The target was a Colicin D immunity protein domain-containing protein from Microcoleaceae.

Target sequence: MEKYIKLLQEFVGNTISADEFEQRFIQLFKGDNNLQLGREFKILDKLFADVDAYCSDPDLIEDPRFDIGEDQLQVSAEETLDKLVDLTTSYTLNYREDK

Starting binder sequence: QLYKMSEEQEKLVKEFREKLEKELKEILKNEDPKIAEKIVEEVNEKTFTRVYYYGQYLDPNDPDSEEELKAFLAFQLEAAKHKAKRLLKMLKKQ

In silico complex, binder last:
């Protein structure tokens, strides 16, 4: 999970481009053999759908169901980062309360 | 929570795979075979990453799971066809 949070922080913080974020996220998600965790998978799969819809050429953003631009990808990444941080915090609280 | 897909869910995924293969061949029938192969590989890789995980997320004992899977696969078919056409346009612009 930390790999995804770090990558998201880089993109949300504007230290990498949308094109670099797309490439690195797809490689992380496709190569993740441990991505069988319930809620984390749903959050990341939602982001993967948006990354897959990302199109760097504005002239090819033709169908809003299937094409998104850089600004929409930024919003999706921000929402995903927030959800993953919240989920990690929830696990920490539940661990302390259950133990 | 991940579930083992039911026989019916596996049948739906198999039918989806066959339909997608046919539709991608039609979209790309007049294109350079090397370009067509690259597009099919990328579209299939991205599409089936989601399909296999999504199918394992549905409780096969939940009566809504089959209809949810059908709706998801119908959307993925249209998304995959759109993606193939978009990739083709991007490659021709380069």
């Amino acid at each position: 999970m930390e790999k995804y949070i770090k990558l998201l922080q880089e993109f949300v913080g504007n230290t990498i481009s949308a094109d670099e974020f797309e490439q690195r996220f797809i490689q992380l998600f496709k190569g993740d053999n441990n991505l069988q965790l319930g809620r984390e998978f749903k959050i990341l799969d939602k982001l993967f759908a948006d990354v897959d819809a990302y199109c760097s050429d504005p002239d090819l953003i033709e169908d809003p169901r299937f094409d998104i631009g850089e600004d929409q990808l930024q919003v999706s990444a921000e929402e995903t980062l927030d959800k993953l941080v919240d989920l990690t915090t929830s696990y920490t609280l539940n661990y302390r309360e259950d133990k | 929570q991940l579930y083992k897909m039911s026989e019916e869910q596996e049948k739906l995924v198999k039918e989806f795979r066959e339909k997608l293969e046919k539709e991608l061949k039609e979209i790309l029938k007049n294109e350079d075979p090397k370009i067509a192969e690259k597009i099919v590989e990328e579209v299939n890789e991205k599409t089936f990453t989601r399909v296999y995980y999504y199918g394992q997320y549905l409780d096969p004992n939940d009566p809504d799971s089959e209809e949810e899977l059908k709706a998801f696969l119908a959307f993925q078919l249209e998304a995959a066809k759109h993606k193939a056409k978009r990739l083709l346009k991007m490659l021709k612009k380069q």

All structures and binding effects described here were inferred by computation, and none was measured.

The first mutant, with leucine in place of Phe75 in binder helix 3, was predicted to be neutral. Leucine lay against target Phe66 as phenylalanine had, suggesting that this contact did not require an aromatic ring. The starting design remained the running best.

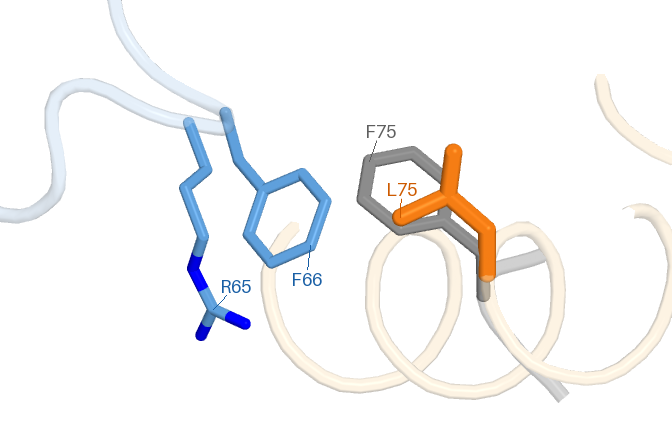
Leucine (orange) in place of binder Phe75 (gray), with target Arg65 and Phe66 (blue). The close-ups each come from a single predicted structure, whose polar contacts are dashed; some don't hold up in repeat predictions, and the text doesn't count them.

Valine in place of Glu45, in binder helix 2, was expected to leave affinity about the same and was not kept. Glutamate had rested against target Lys30 and formed a salt bridge with it, whereas valine only grazed it. The charge pair appeared dispensable in this design.

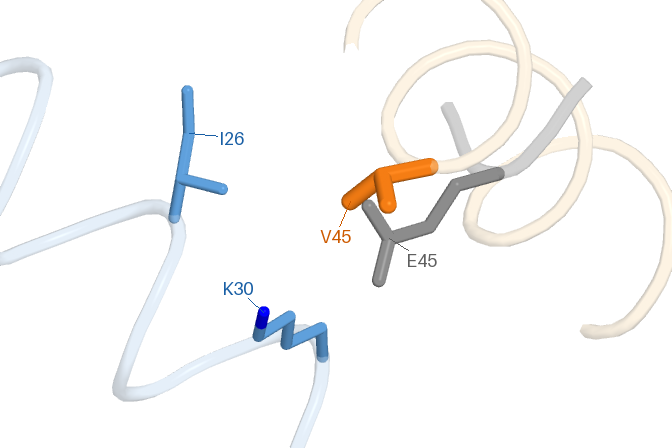
Valine in place of binder Glu45, with target Ile26 and Lys30.

Phenylalanine in place of Arg86, in binder helix 3, was predicted to be strongly deleterious and was discarded. Arginine had hydrogen-bonded to the target backbone at Asp52, Ala53 and Phe66, touched target Cys55 and formed a salt bridge with target Asp67. The mutant could not be placed reliably on the target, plausibly because a phenyl ring supplies neither the charge nor the hydrogen-bond donors for this network.

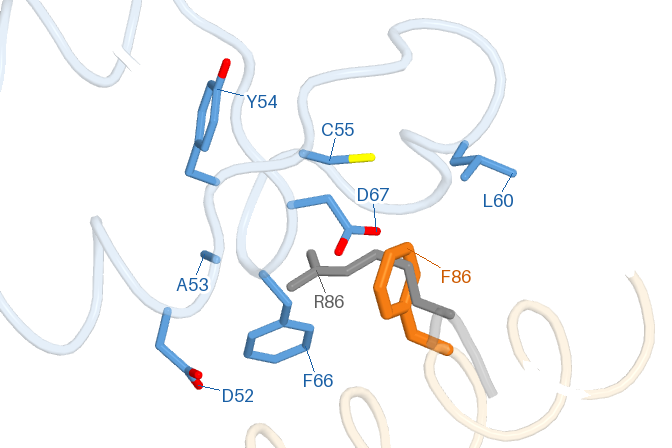
Phenylalanine in place of binder Arg86, with target residues including Asp52, Ala53, Phe66 and Asp67.

Arginine in place of His82, a turn earlier in the same helix, was computed to be highly unfavorable and was also dropped. Histidine had fitted against target Phe66 and Asp67, hydrogen-bonding to the latter. The longer arginine may not have suited that space, although the mutant's binding mode was too uncertain to tell.

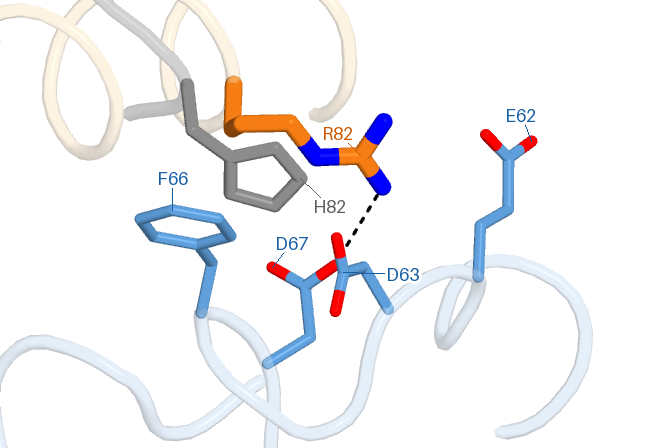
Arginine in place of binder His82, with target Glu62, Asp63, Phe66 and Asp67.

With glutamine in place of Leu2, in the binder's N-terminal loop, predicted binding was essentially unchanged. Leucine had made no persistent contact with the target, and glutamine merely brushed target Leu35, so little was gained or lost. The running best kept leucine.

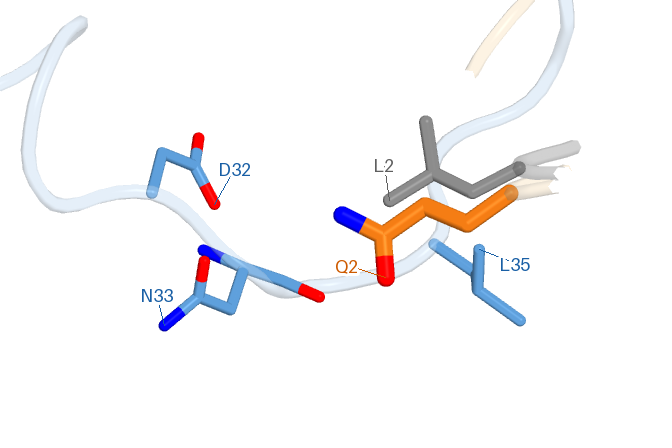
Glutamine in place of binder Leu2, with the old binder superposed on the new pose beside target Asp32, Asn33 and Leu35.

Glycine in place of Tyr57, in binder helix 2, was predicted to be neutral and was not adopted. The ring's contacts with target Phe41 and Lys42 gave way to a marginal one with target Leu37. The contacts did not explain why removing so large a side chain cost so little.

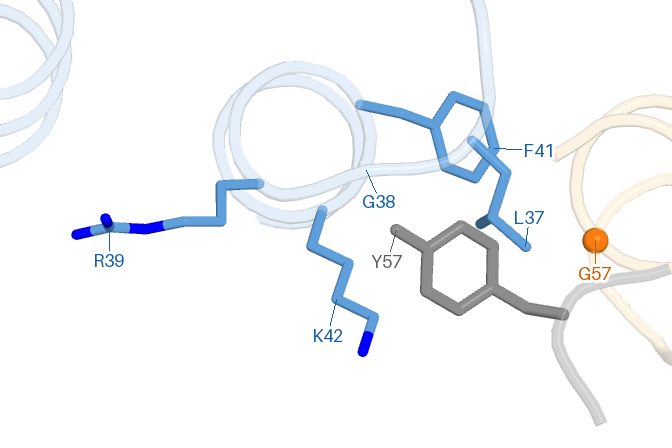
Glycine in place of binder Tyr57, with target residues including Leu37, Phe41 and Lys42.

Lysine in place of binder Arg86 was expected to reduce affinity, and arginine was retained. Lysine preserved the salt bridge with target Asp67 but lost the backbone hydrogen bonds and the contact with target Cys55, while binder Lys83 no longer lay snugly against target Asp52. Positive charge alone thus seemed insufficient: arginine's branched guanidinium group can span acceptors that a single amine cannot.

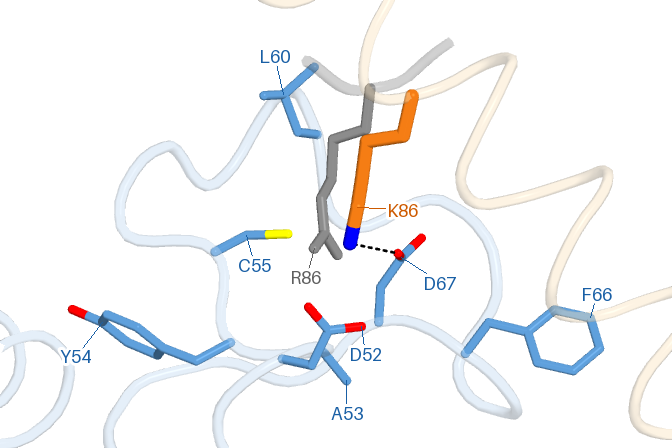
Lysine in place of binder Arg86, with target residues including Asp52, Ala53, Cys55, Phe66 and Asp67.

Aspartate in place of binder Phe75 was computed to be neutral, leaving the running best unchanged. The short, charged side chain gave up the contact with target Phe66 and found no stable substitute, implying that this contact contributed little to the starting design.

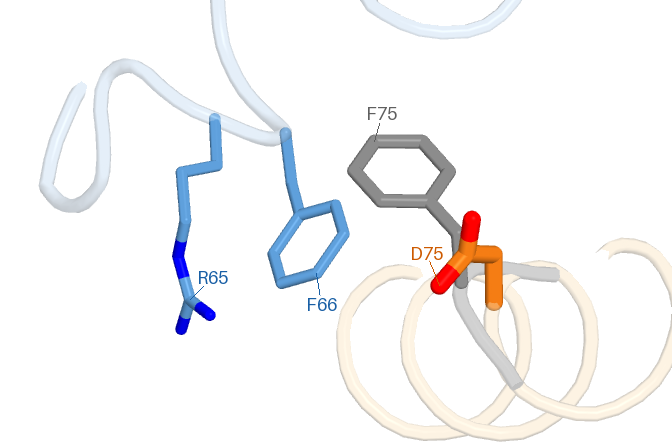
Aspartate in place of binder Phe75, with target Arg65 and Phe66.

A mutant with glycine in place of Asn30, in a binder loop, was expected to bind about as well as the running best and was set aside. Consistent with this, neither residue engaged the target in any lasting way.

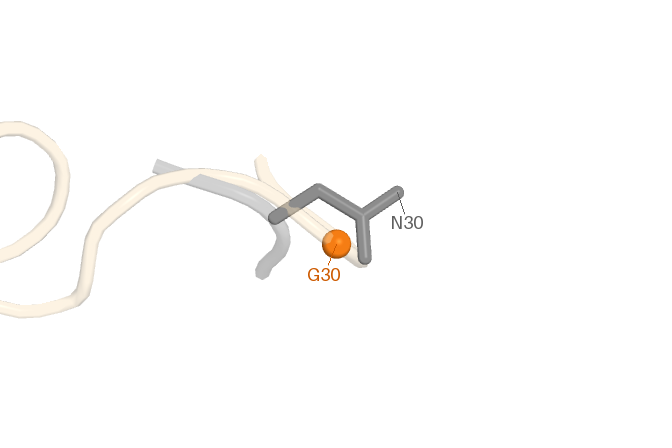
Glycine in place of binder Asn30, with no target residue near enough to show.

Alanine in place of Glu78, in binder helix 3, was predicted to be neutral and was not carried forward. Both residues only skimmed target Phe66. Elsewhere, binder Thr49 gained contact with target Lys30 and binder Arg86 with target Leu60, while binder Lys83 lost its close fit to target Asp52, with no evident net effect.

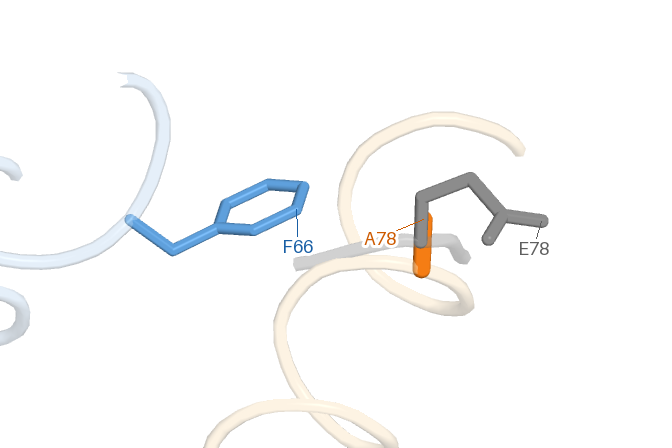
Alanine in place of binder Glu78, with target Phe66.

Arginine in place of Lys83, in binder helix 3, was predicted neither to strengthen nor to weaken binding, so lysine stayed. Each lay against target Asp52 and formed a salt bridge with it. Unlike binder position 86, this site appeared to accept either basic side chain.

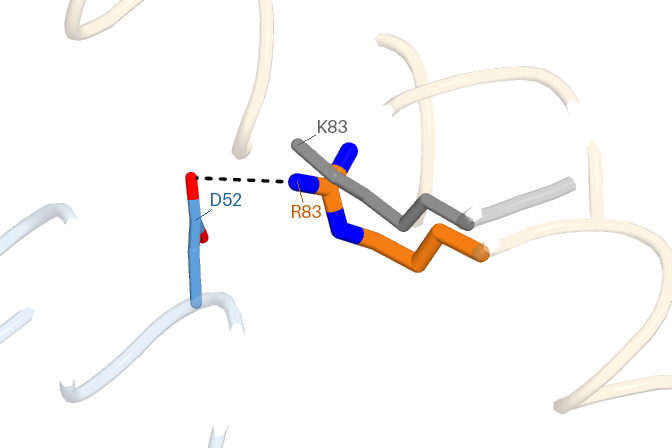
Arginine in place of binder Lys83, with target Asp52.

Proline in place of binder Phe75 was computed to be neutral and was not retained. The contact with target Phe66 again disappeared without apparent penalty, even though proline also tends to disturb helices.

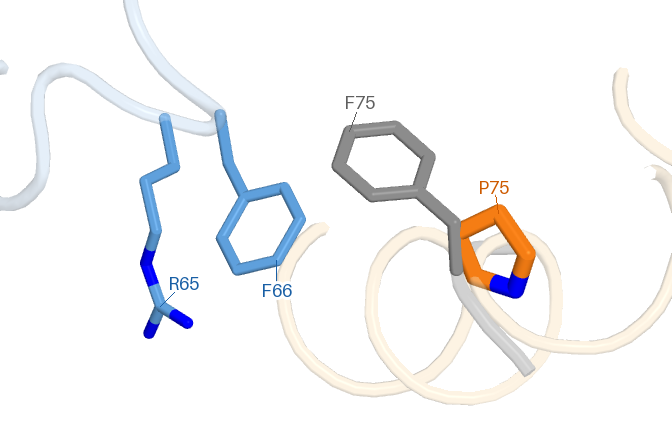
Proline in place of binder Phe75, with target Arg65 and Phe66.

Lysine in place of Tyr53, in binder helix 2, was expected to enhance affinity greatly, and this mutant became the running best. Tyrosine had leaned on target Phe41 alone. Lysine ran alongside target Phe29, Lys30 and Phe41 and hydrogen-bonded to the target backbone at Phe29 and Asp32. The site probably suited a flexible hydrocarbon stem that could pass the aromatic rings and deliver an amine to backbone carbonyls. In addition, binder Tyr3 met target Leu37, binder Thr49 met target Lys30, and binder Glu45 gained a hydrogen bond to target Gln27. Close packing was lost between binder Glu45 and target Lys30, and between binder Lys46 and target Asp52.

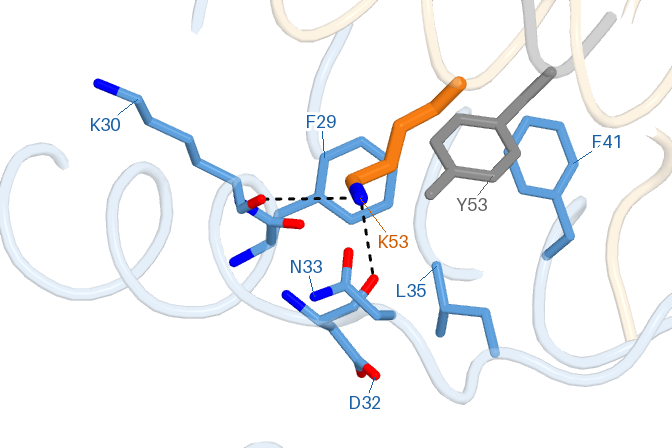
Lysine in place of binder Tyr53, with target residues including Phe29, Lys30, Asp32 and Phe41.

On that background, lysine in place of Ala79, in binder helix 3, was predicted to be beneficial. Alanine had reached only target Phe66. Lysine kept that contact, lay against target Asp52 in a salt bridge and hydrogen-bonded to the backbone of target Ala49. Its length and charge likely let it serve both the aromatic and the acidic parts of this patch. Binder Leu2 also gained contact with target Leu35, although binder Arg86 lost its hydrogen bond to the backbone of target Asp52. The running best now carried both Lys53 and Lys79.

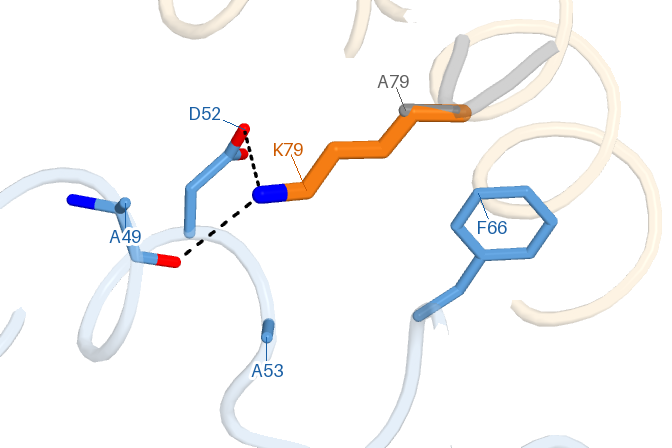
Lysine in place of binder Ala79, with target Ala49, Asp52, Ala53 and Phe66.

Aspartate in place of binder Glu45 was predicted to weaken binding and was rejected. The shorter acid kept the salt bridge with target Lys30 but not the hydrogen bond to target Gln27. Binder Leu2 left target Leu35 and Leu37, binder Lys46 traded its salt bridge with target Glu22 for contact with target Asp52, and binder Tyr57 gained packing and a backbone hydrogen bond at target Leu35. Glutamate's reach may have mattered only once the Gln27 bond had formed, which would fit the earlier tolerance of valine.

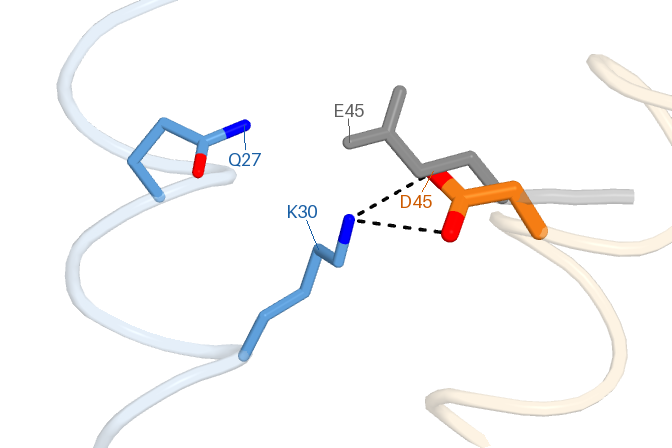
Aspartate in place of binder Glu45, with target Gln27 and Lys30.

Histidine in place of binder Phe75 was computed to be strongly unfavorable, and phenylalanine remained. Histidine still lay against target Phe66, but binder Leu2 lost target Leu35 and Leu37, and binder Lys53 lost target Leu35. New contacts joined binder Arg50 to target Asp45 and, through hydrogen bonds, binder Lys53 to target Asn33 and binder Tyr57 to the backbone of target Leu35. These shifts did not clearly explain so large a penalty. Because leucine, aspartate and proline had been tolerated in the starting design, the sensitivity may have depended on the new background.

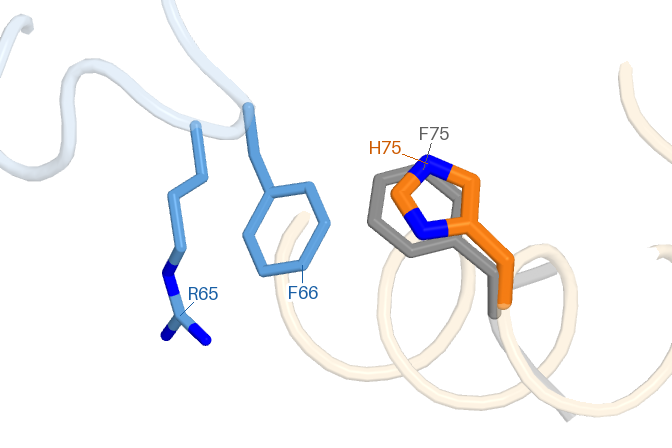
Histidine in place of binder Phe75, with target Arg65 and Phe66.

Tyrosine in place of binder Lys53, restoring the original residue, was expected to reduce affinity sharply and was not kept. This time tyrosine hydrogen-bonded to the target backbone at Phe29 and Asp32 and touched target Phe29 and Phe41. However, it lacked lysine's backbone bond to target Lys30 and its packing against target Lys30 and Leu35. Binder Leu2 and Tyr3 also lost their contacts with the target's Leu35 and Leu37 patch, while binder Glu45 settled back against target Lys30. Lysine's advantage therefore seemed to involve its overall fit and the seating of the binder's N-terminal loop.

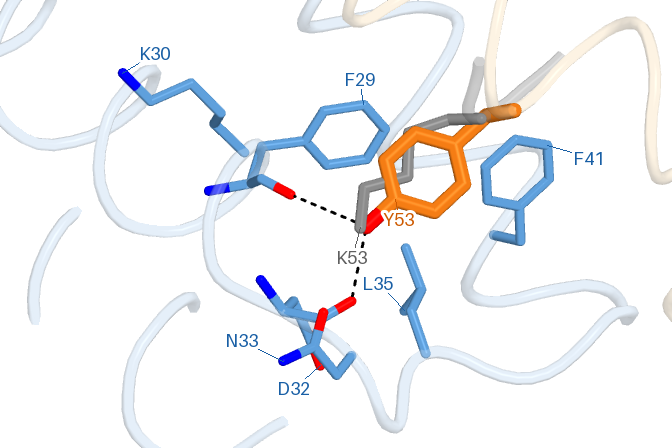
Tyrosine in place of binder Lys53, with target residues including Phe29, Lys30, Asp32, Leu35 and Phe41.

Leucine in place of binder Glu78 was predicted to be neutral, and the running best stood. Like glutamate and alanine, leucine scarcely reached target Phe66, suggesting a peripheral position. Binder Lys79 lost its hydrogen bond to the backbone of target Ala49 at no apparent cost.

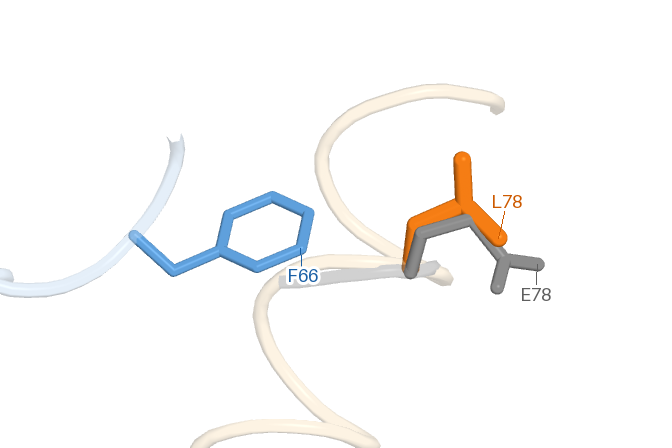
Leucine in place of binder Glu78, with target Phe66.

The best design overall carried two replacements, lysine in place of Tyr53 and lysine in place of Ala79. Its interface was modelled with confidence, and it was predicted to bind far better than the starting design.

Final binder sequence: QLYKMSEEQEKLVKEFREKLEKELKEILKNEDPKIAEKIVEEVNEKTFTRVYKYGQYLDPNDPDSEEELKAFLAFQLEKAKHKAKRLLKMLKKQ

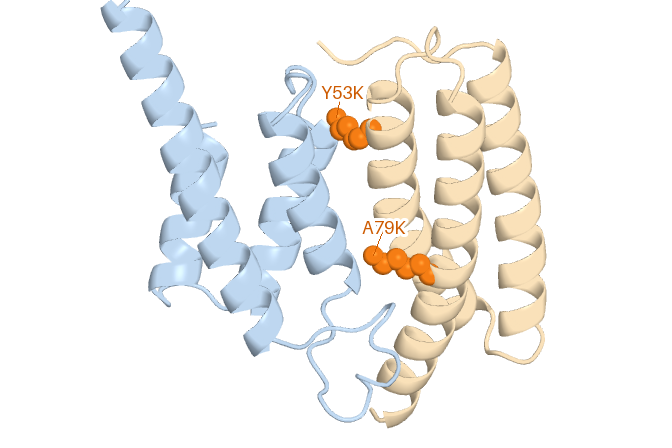
The final complex, with the target in pale blue, the binder in pale orange and binder Lys53 and Lys79 as orange spheres.

Taken together, the predictions favored long basic side chains that combined nonpolar contact with hydrogen bonds to the target backbone or salt bridges to its acids. In binder helix 2, this meant lysine at position 53, beside target Phe29, Lys30 and Phe41, supported by glutamate at position 45 reaching target Gln27 and Lys30. In binder helix 3, it meant lysine at position 79 for target Asp52 and arginine at position 86 for target Asp67 and the nearby backbone, together with histidine at position 82 and either lysine or arginine at position 83. Binder Lys46, Arg50, Lys89 and Lys93 paired with further target acids, and binder Thr49 and Met90 added packing, although none of these was varied.

The predictions disfavored tyrosine at binder position 53, arginine at 82 and phenylalanine or lysine at 86, as well as aspartate at 45 and histidine at 75 once both new lysines were present. The replacements tried at binder positions 2, 30, 57 and 78 made little difference, although Leu2 was varied only before it had settled against the target.